An exposed strand edge asks a binder for matching backbone hydrogen bonds, while the neighbouring helices and loops present a mixture of charged and nonpolar side chains. Satisfying both at once is the chemical problem posed by this site on a bacterial winged helix-turn-helix domain-containing protein.

Target sequence: MMERKPPIVTGQCAEVLSLIRQHQPILSFVLTAEHAIPEAAARVHNLRAKGYNIVTTIHQTVVFRGVERHNVASYSLDTPAWPRPGFFESDREDANG

Starting minibinder, 80 residues: SLALFKLIKETLKEEFANQFANKPISVDIERREESEDIINVTITTKYIEDGKPKTQIVRIRIEKKGKPIIVRIDVKPKPN

In silico complex, binder last:
Amino acid sequence: MMERKPPIVTGQCAEVLSLIRQHQPILSFVLTAEHAIPEAAARVHNLRAKGYNIVTTIHQTVVFRGVERHNVASYSLDTPAWPRPGFFESDREDANG
Amino acid sequence: SLALFKLIKETLKEEFANQFANKPISVDIERREESEDIINVTITTKYIEDGKPKTQIVRIRIEKKGKPIIVRIDVKPKPN
């Protein structure tokens, strides 16, 4: 029986995953501006393609360091963090629909 | 609604850009509204990789219930 385990993640993808685990929900501009990950959205996309269950939440208003920001995205891991539900399901639904 | 979809597209424009492979041949976006507050979006991108046609499918579920908007994105891995 094959064991299903999370893939090895390195580089900025590993950094983003770690930051989400530690600080979730983590604002997208915190990743880009404070952790110097300029393409954080691309890292999140790659993590999703590897099966990580990352949820994006859009906050209508956030106060950050005394400034209101609107329509700000955050990232968090849902349960289970890996694999997301349906990750190992075939393309059967895609073919049908 | 159309207004909700436009808001999400603008707010998440970098994530939406990542759904398009490099220089796609075509992009199809299908939007299905389950209710005023729930939208399912399917993005199908066709592109050429190593001289062969390929397809990427991304499914996005947007839920607004008077609270923060929840966006679930399901990325199908590229074949190979």

Every structure here is predicted, and every binding outcome is inferred from those predictions rather than measured. Each variant is made from, and compared with, the best design so far, called the template.

What does E14D do in the binder's second helix?

Result: It scores far below the template, which stays unchanged. Binder Glu14 only grazes target Ala41, yet with the shorter aspartate no reliable complex is predicted. So slight a contact does not explain the drop.

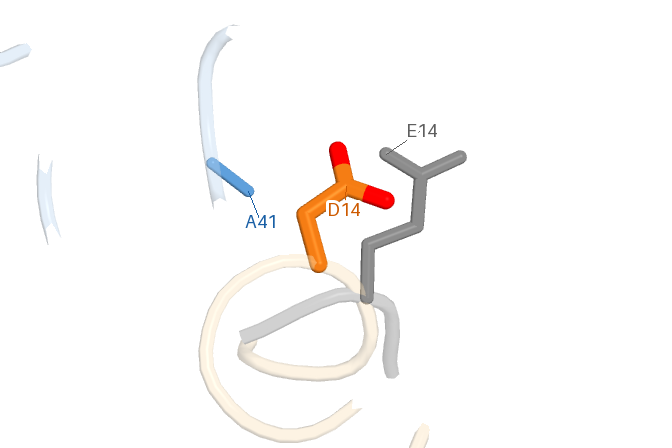
E14D overlaid on the template's pose near target Ala41, with the old side chain gray, the new one orange and the target blue. These views use one predicted model apiece and draw its polar contacts as dashes; the text goes by what most predictions agree on, which may be fewer bonds.

How does D74N, in the binder's fourth strand, fare?

Result: It is predicted to strengthen binding and becomes the template. Asp74 forms a salt bridge with target Arg84; neutral Asn74 gives that up but still rests against the arginine, suggesting that the charge is dispensable. Elsewhere, binder Gln56 gains a hydrogen bond to target His45.

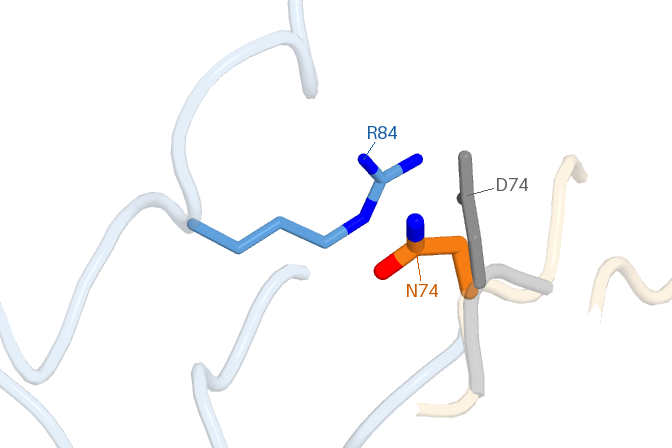
D74N beside target Arg84.

What happens with T11V/Q19I/I69T/V75I, spanning two helices and the fourth strand?

Result: The variant scores far below the template and is dropped. In the template, binder Thr11 touches target Ile58 and Asn71, Gln19 meets target His45, Ile69 pairs with target Ile58, and Val75 lies against target His45, Arg48 and Ala49. The variant cannot be placed with confidence, and no single mutation can be blamed.

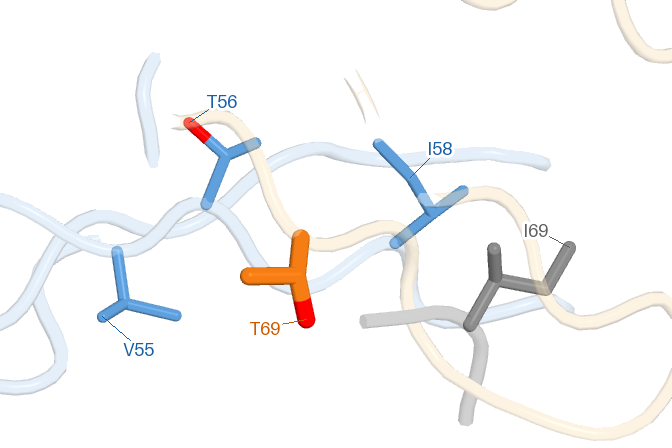
I69T overlaid on the template's pose, with target Val55, Thr56 and Ile58.

What follows from K76Y, late in the fourth strand?

Result: Predicted binding weakens sharply, so the lysine stays. Binder Lys76 only brushes target Arg84 and Glu89, but tyrosine leaves the docking uncertain. A rigid aromatic ring may be harder to accommodate in this polar patch than a flexible chain.

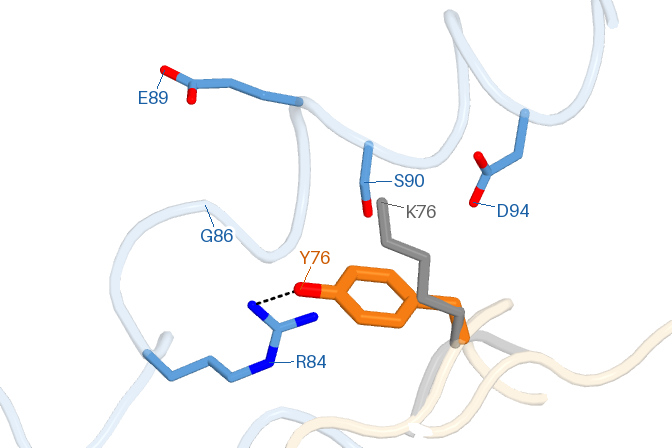
K76Y among target Arg84, Gly86, Glu89, Ser90 and Asp94.

What comes of I8V, which trims a carbon from a side chain in the first helix?

Result: It scores above the template and is carried forward. Ile8 scarcely reaches target Ile58, whereas Val8 sits against it, perhaps because the smaller residue lets the helix settle differently. Binder Glu15 also gains a hydrogen bond to target Thr56, and binder Asn18 a backbone hydrogen bond with target His45.

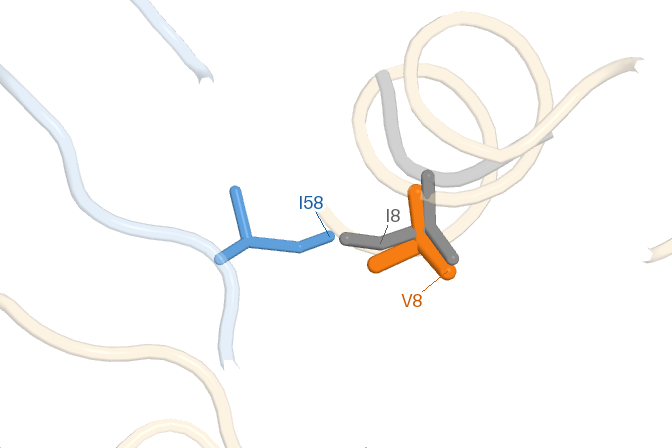
I8V next to target Ile58.

How does Q19I behave on its own in the second helix?

Result: Predicted binding strengthens, and Ile19 joins the template. Gln19 hydrogen-bonds to target His45, while isoleucine only skims it, and binder Asn18 loses its backbone bond to that histidine too. These losses do not account for the gain, but neither bond appears essential.

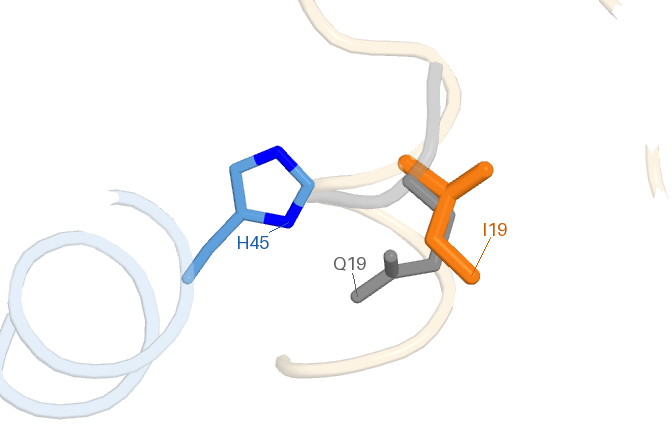
Q19I beside target His45.

What if V75R puts a positive charge in the fourth strand?

Result: The variant falls far below the template, which keeps valine. Val75 nestles against target His45, Arg48 and Ala49, and with arginine no dependable binding mode emerges. A long cationic side chain probably crowds this helix surface and repels target Arg48.

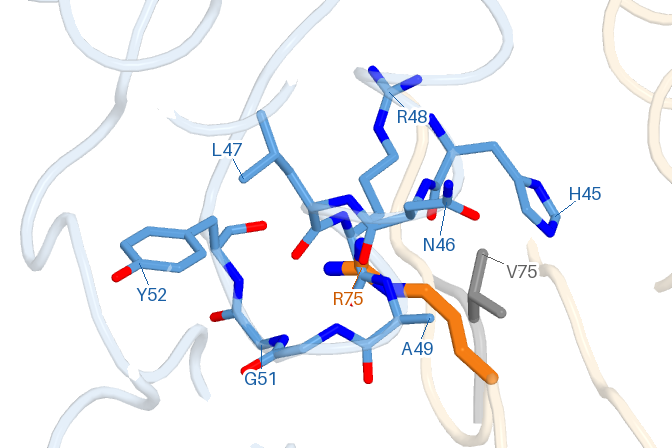
V75R overlaid on the template's pose, with target residues His45 through Tyr52.

What does E14D do on the present template?

Result: This time it scores about level, and Glu14 is retained. Either acid only grazes target Ala41. The template has acquired D74N, I8V and Q19I since the earlier test, so the cost of this mutation seems to depend on its background.

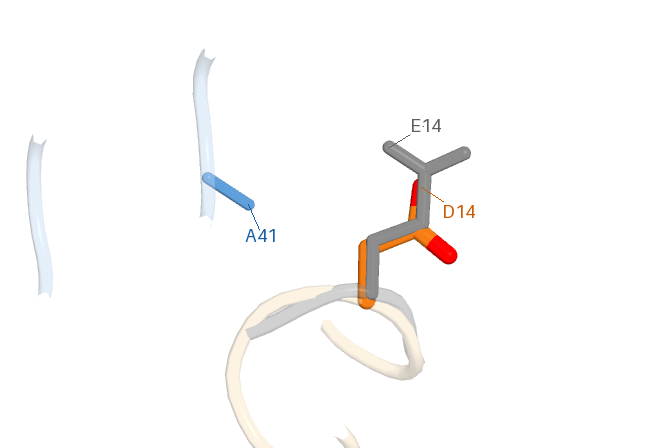
E14D near target Ala41.

How does N18A, in the second helix, compare?

Result: Predicted binding is essentially unchanged, and the template stands. Asn18 touches target Ala42 and His45, while alanine keeps only the histidine contact. The amide apparently contributes little.

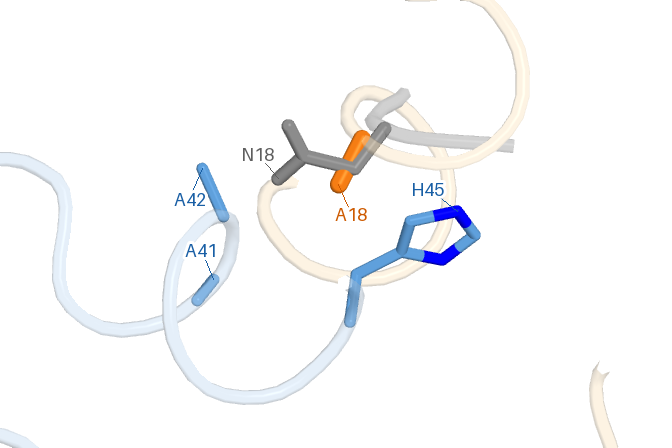
N18A with target Ala41, Ala42 and His45.

What is the effect of K76N, which trades a charge for an amide?

Result: It ties roughly with the template and is not adopted. Lys76 lightly brushes the target from Arg84 to Ser90, whereas Asn76 hydrogen-bonds to target Arg84. A small polar residue seems to fit, though the new bond brings no clear advantage.

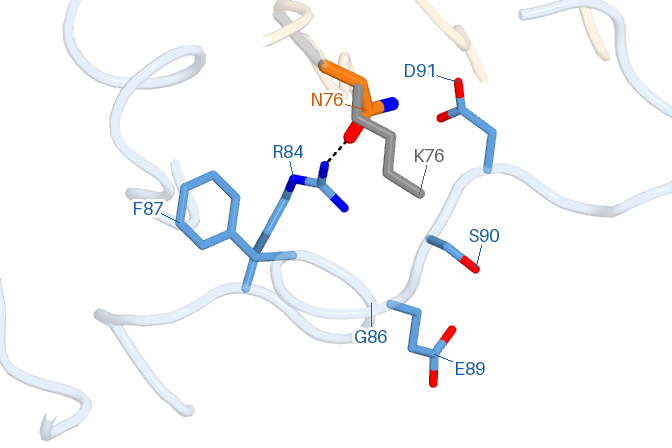
K76N among target Arg84, Gly86, Phe87, Glu89, Ser90 and Asp91.

Where does V8L/E14F/I57L/I69L rank?

Result: It scores far below the template and is set aside. Binder Leu8 makes poorer contact with target Ile58 than Val8 does, and binder Leu12 loses target Thr56. Leu69 preserves the strand pairing, while Phe14 and Leu57 merely skim target Ala41 and Glu93, respectively. Looser packing around the first helix is plausible, but the mutations are not separated.

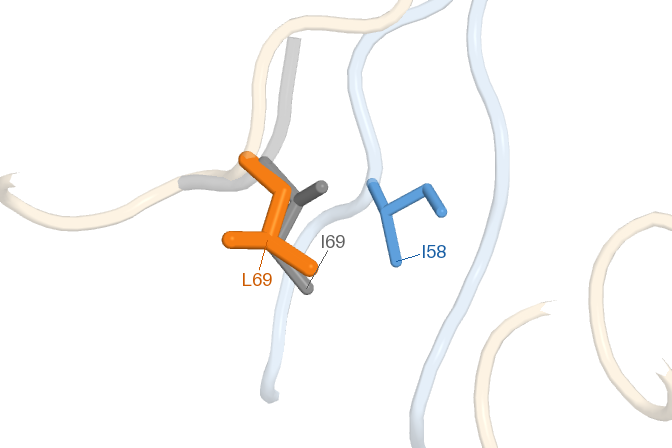
I69L beside target Ile58.

What about K67D, a charge reversal in the loop before the fourth strand?

Result: Predicted binding hardly moves, and Lys67 stays. Both residues make a backbone hydrogen bond with target Gln60, although aspartate loses the lysine's packing there. A bond through the backbone may explain the indifference to charge.

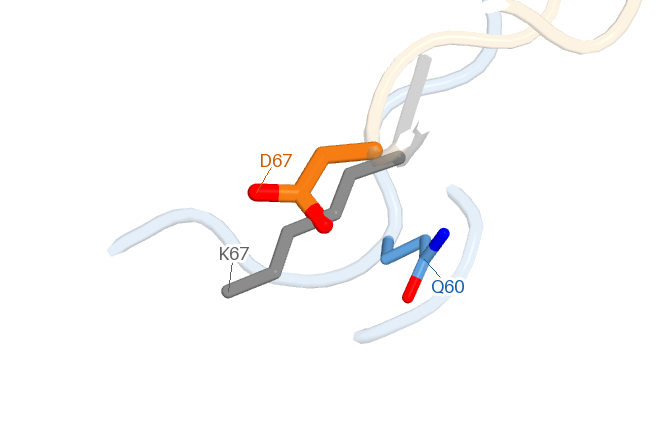
K67D next to target Gln60.

How does the design respond to L12M/E15D/R72M/I73S?

Result: The set is predicted to weaken binding greatly and is discarded. In the template, binder Leu12 covers target Thr56 and Ile58, and Ile73 leans on target Arg48. Binder Glu15 forms a salt bridge with target Arg48 and hydrogen-bonds to target Thr56 and Tyr75, while binder Arg72 pairs with target Asp78. The variant has no trustworthy pose, possibly because it shortens an acid, removes a charge and cuts back nonpolar surface all at once.

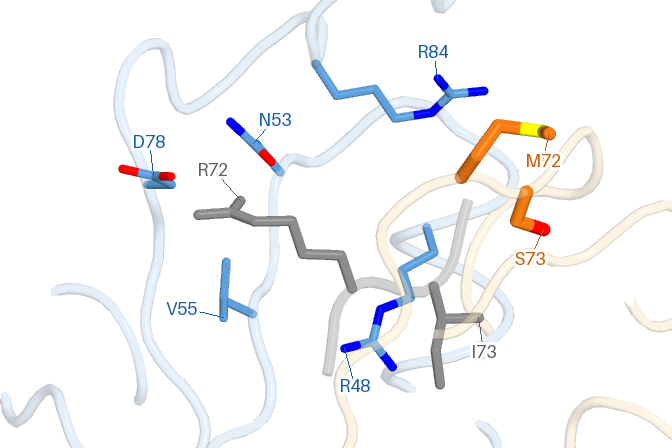
R72M/I73S overlaid on the template's pose, with target Arg48, Asn53, Val55, Asp78 and Arg84.

What does K67D/I69T/V75I/P77F do along the fourth strand and its preceding loop?

Result: It scores on a par with the template, which is kept. Binder Thr69 loses packing against target Ile58 but retains the backbone bond, Ile75 keeps valine's partners, and Phe77 reaches target Ala49 more fully than proline. I69T and V75I are thus tolerated here. That casts suspicion on T11V in the earlier combination, although the backgrounds differ.

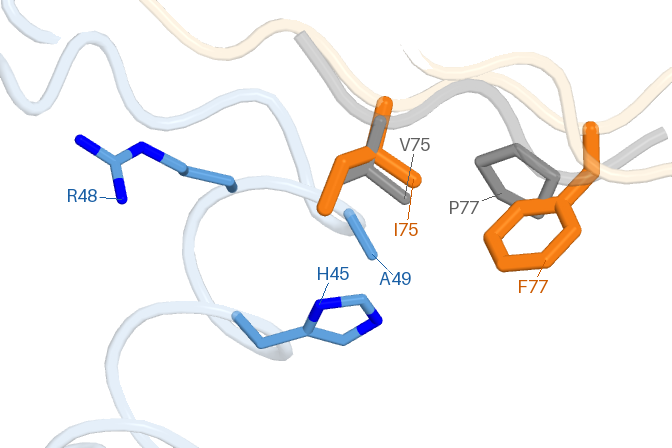
V75I/P77F with target His45, Arg48 and Ala49.

How does K76R, which keeps the positive charge, turn out?

Result: There is no appreciable change in predicted binding, and the template remains. In place of lysine's glancing contacts, Arg76 hydrogen-bonds to the backbone of target Phe87 and Glu89 and forms a salt bridge with target Asp91. The cost of stripping water from these groups may offset the new bonds.

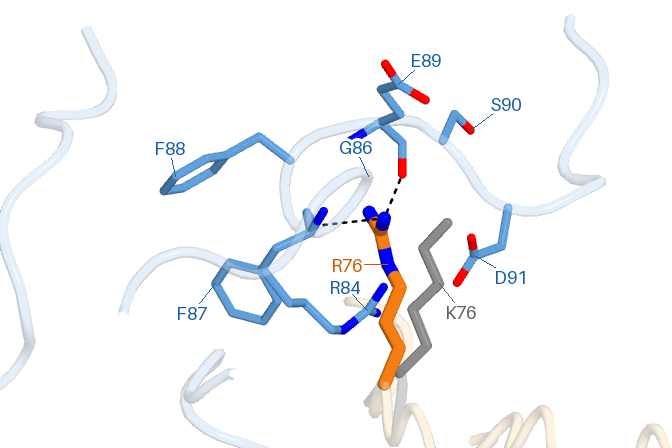
K76R near target Arg84, Phe87, Glu89 and Asp91.

What happens when I73Q places an amide in the fourth strand?

Result: It scores far below the template, so isoleucine is kept. Ile73 lies against target Arg48, and with glutamine the complex is no longer confidently modelled. A branched nonpolar residue probably both supports the strand and suits the hydrocarbon stem of that arginine, which would also fit the earlier set containing I73S.

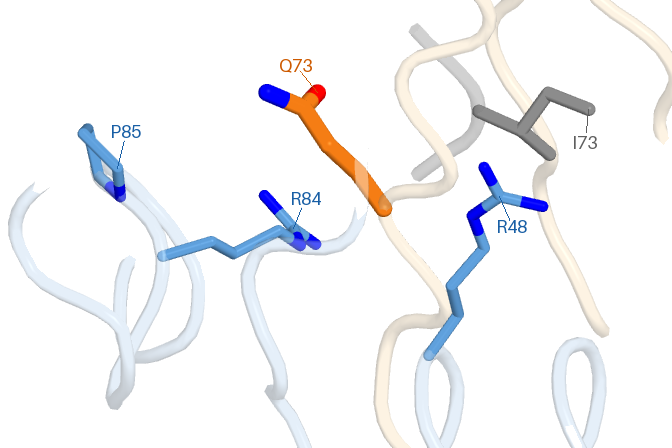
I73Q overlaid on the template's pose, with target Arg48, Arg84 and Pro85.

What is the outcome of L12I/N18A/K76N/P77I?

Result: It scores above the template and replaces it. Binder Ile12 keeps target Ile58 but releases target Thr56, against which binder Glu15 and Val71 now pack. Ala18 retains target His45, Asn76 hydrogen-bonds to target Arg84 and Ser90, and Ile77, like proline, only grazes target Ala49. Since N18A and K76N are each neutral alone, the gain may come from L12I, P77I or the combination.

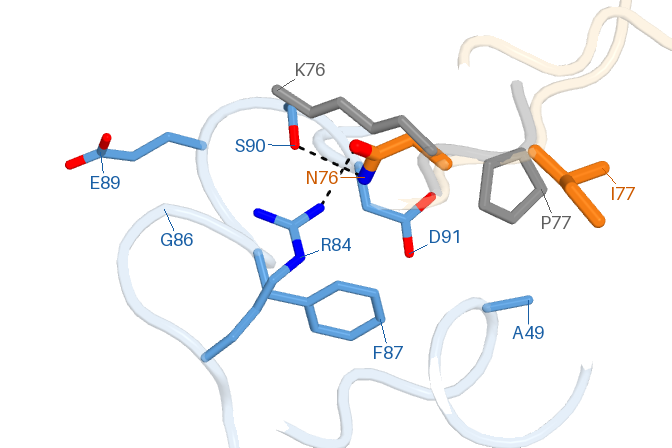
K76N/P77I with target Ala49, Arg84, Ser90 and nearby residues.

This variant is the best overall. It carries I8V/L12I/N18A/Q19I/D74N/K76N/P77I, scores far above the starting design and has a confidently predicted interface.

Final sequence: SLALFKLVKETIKEEFAAIFANKPISVDIERREESEDIINVTITTKYIEDGKPKTQIVRIRIEKKGKPIIVRINVNIKPN

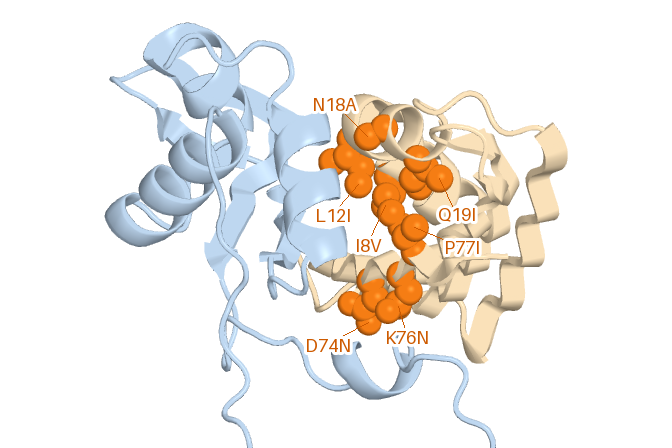
The whole final complex, with the target pale blue, the binder pale orange and side chains that differ from the start as orange spheres.

What, then, does this target want from a binder?

The predictions favor a strand that pairs with the target's own, through backbone bonds from binder Ile69 and Val71 to target Ile58 and Thr56. Along that strand they favor a nonpolar Ile73 against target Arg48 and a compact branched residue at position 75 against target His45, Arg48 and Ala49. On the binder's helical side, Val8, Thr11 and Ile12 gather around target Ile58. The best design also keeps binder Glu15 and Arg72, which form salt bridges with target Arg48 and Asp78, though neither is tested alone.

Near target Arg84, neutral amides suit the models: asparagine outscores aspartate at binder position 74 and is accepted at 76, as are lysine and arginine. Binder positions 18 and 67 tolerate the changes tried, and extra hydrogen bonds do not reliably improve predicted binding. The predictions disfavor glutamine at binder position 73, arginine at 75 and tyrosine at 76, and they suggest caution with aspartate at 14, whose effect varies with the rest of the sequence.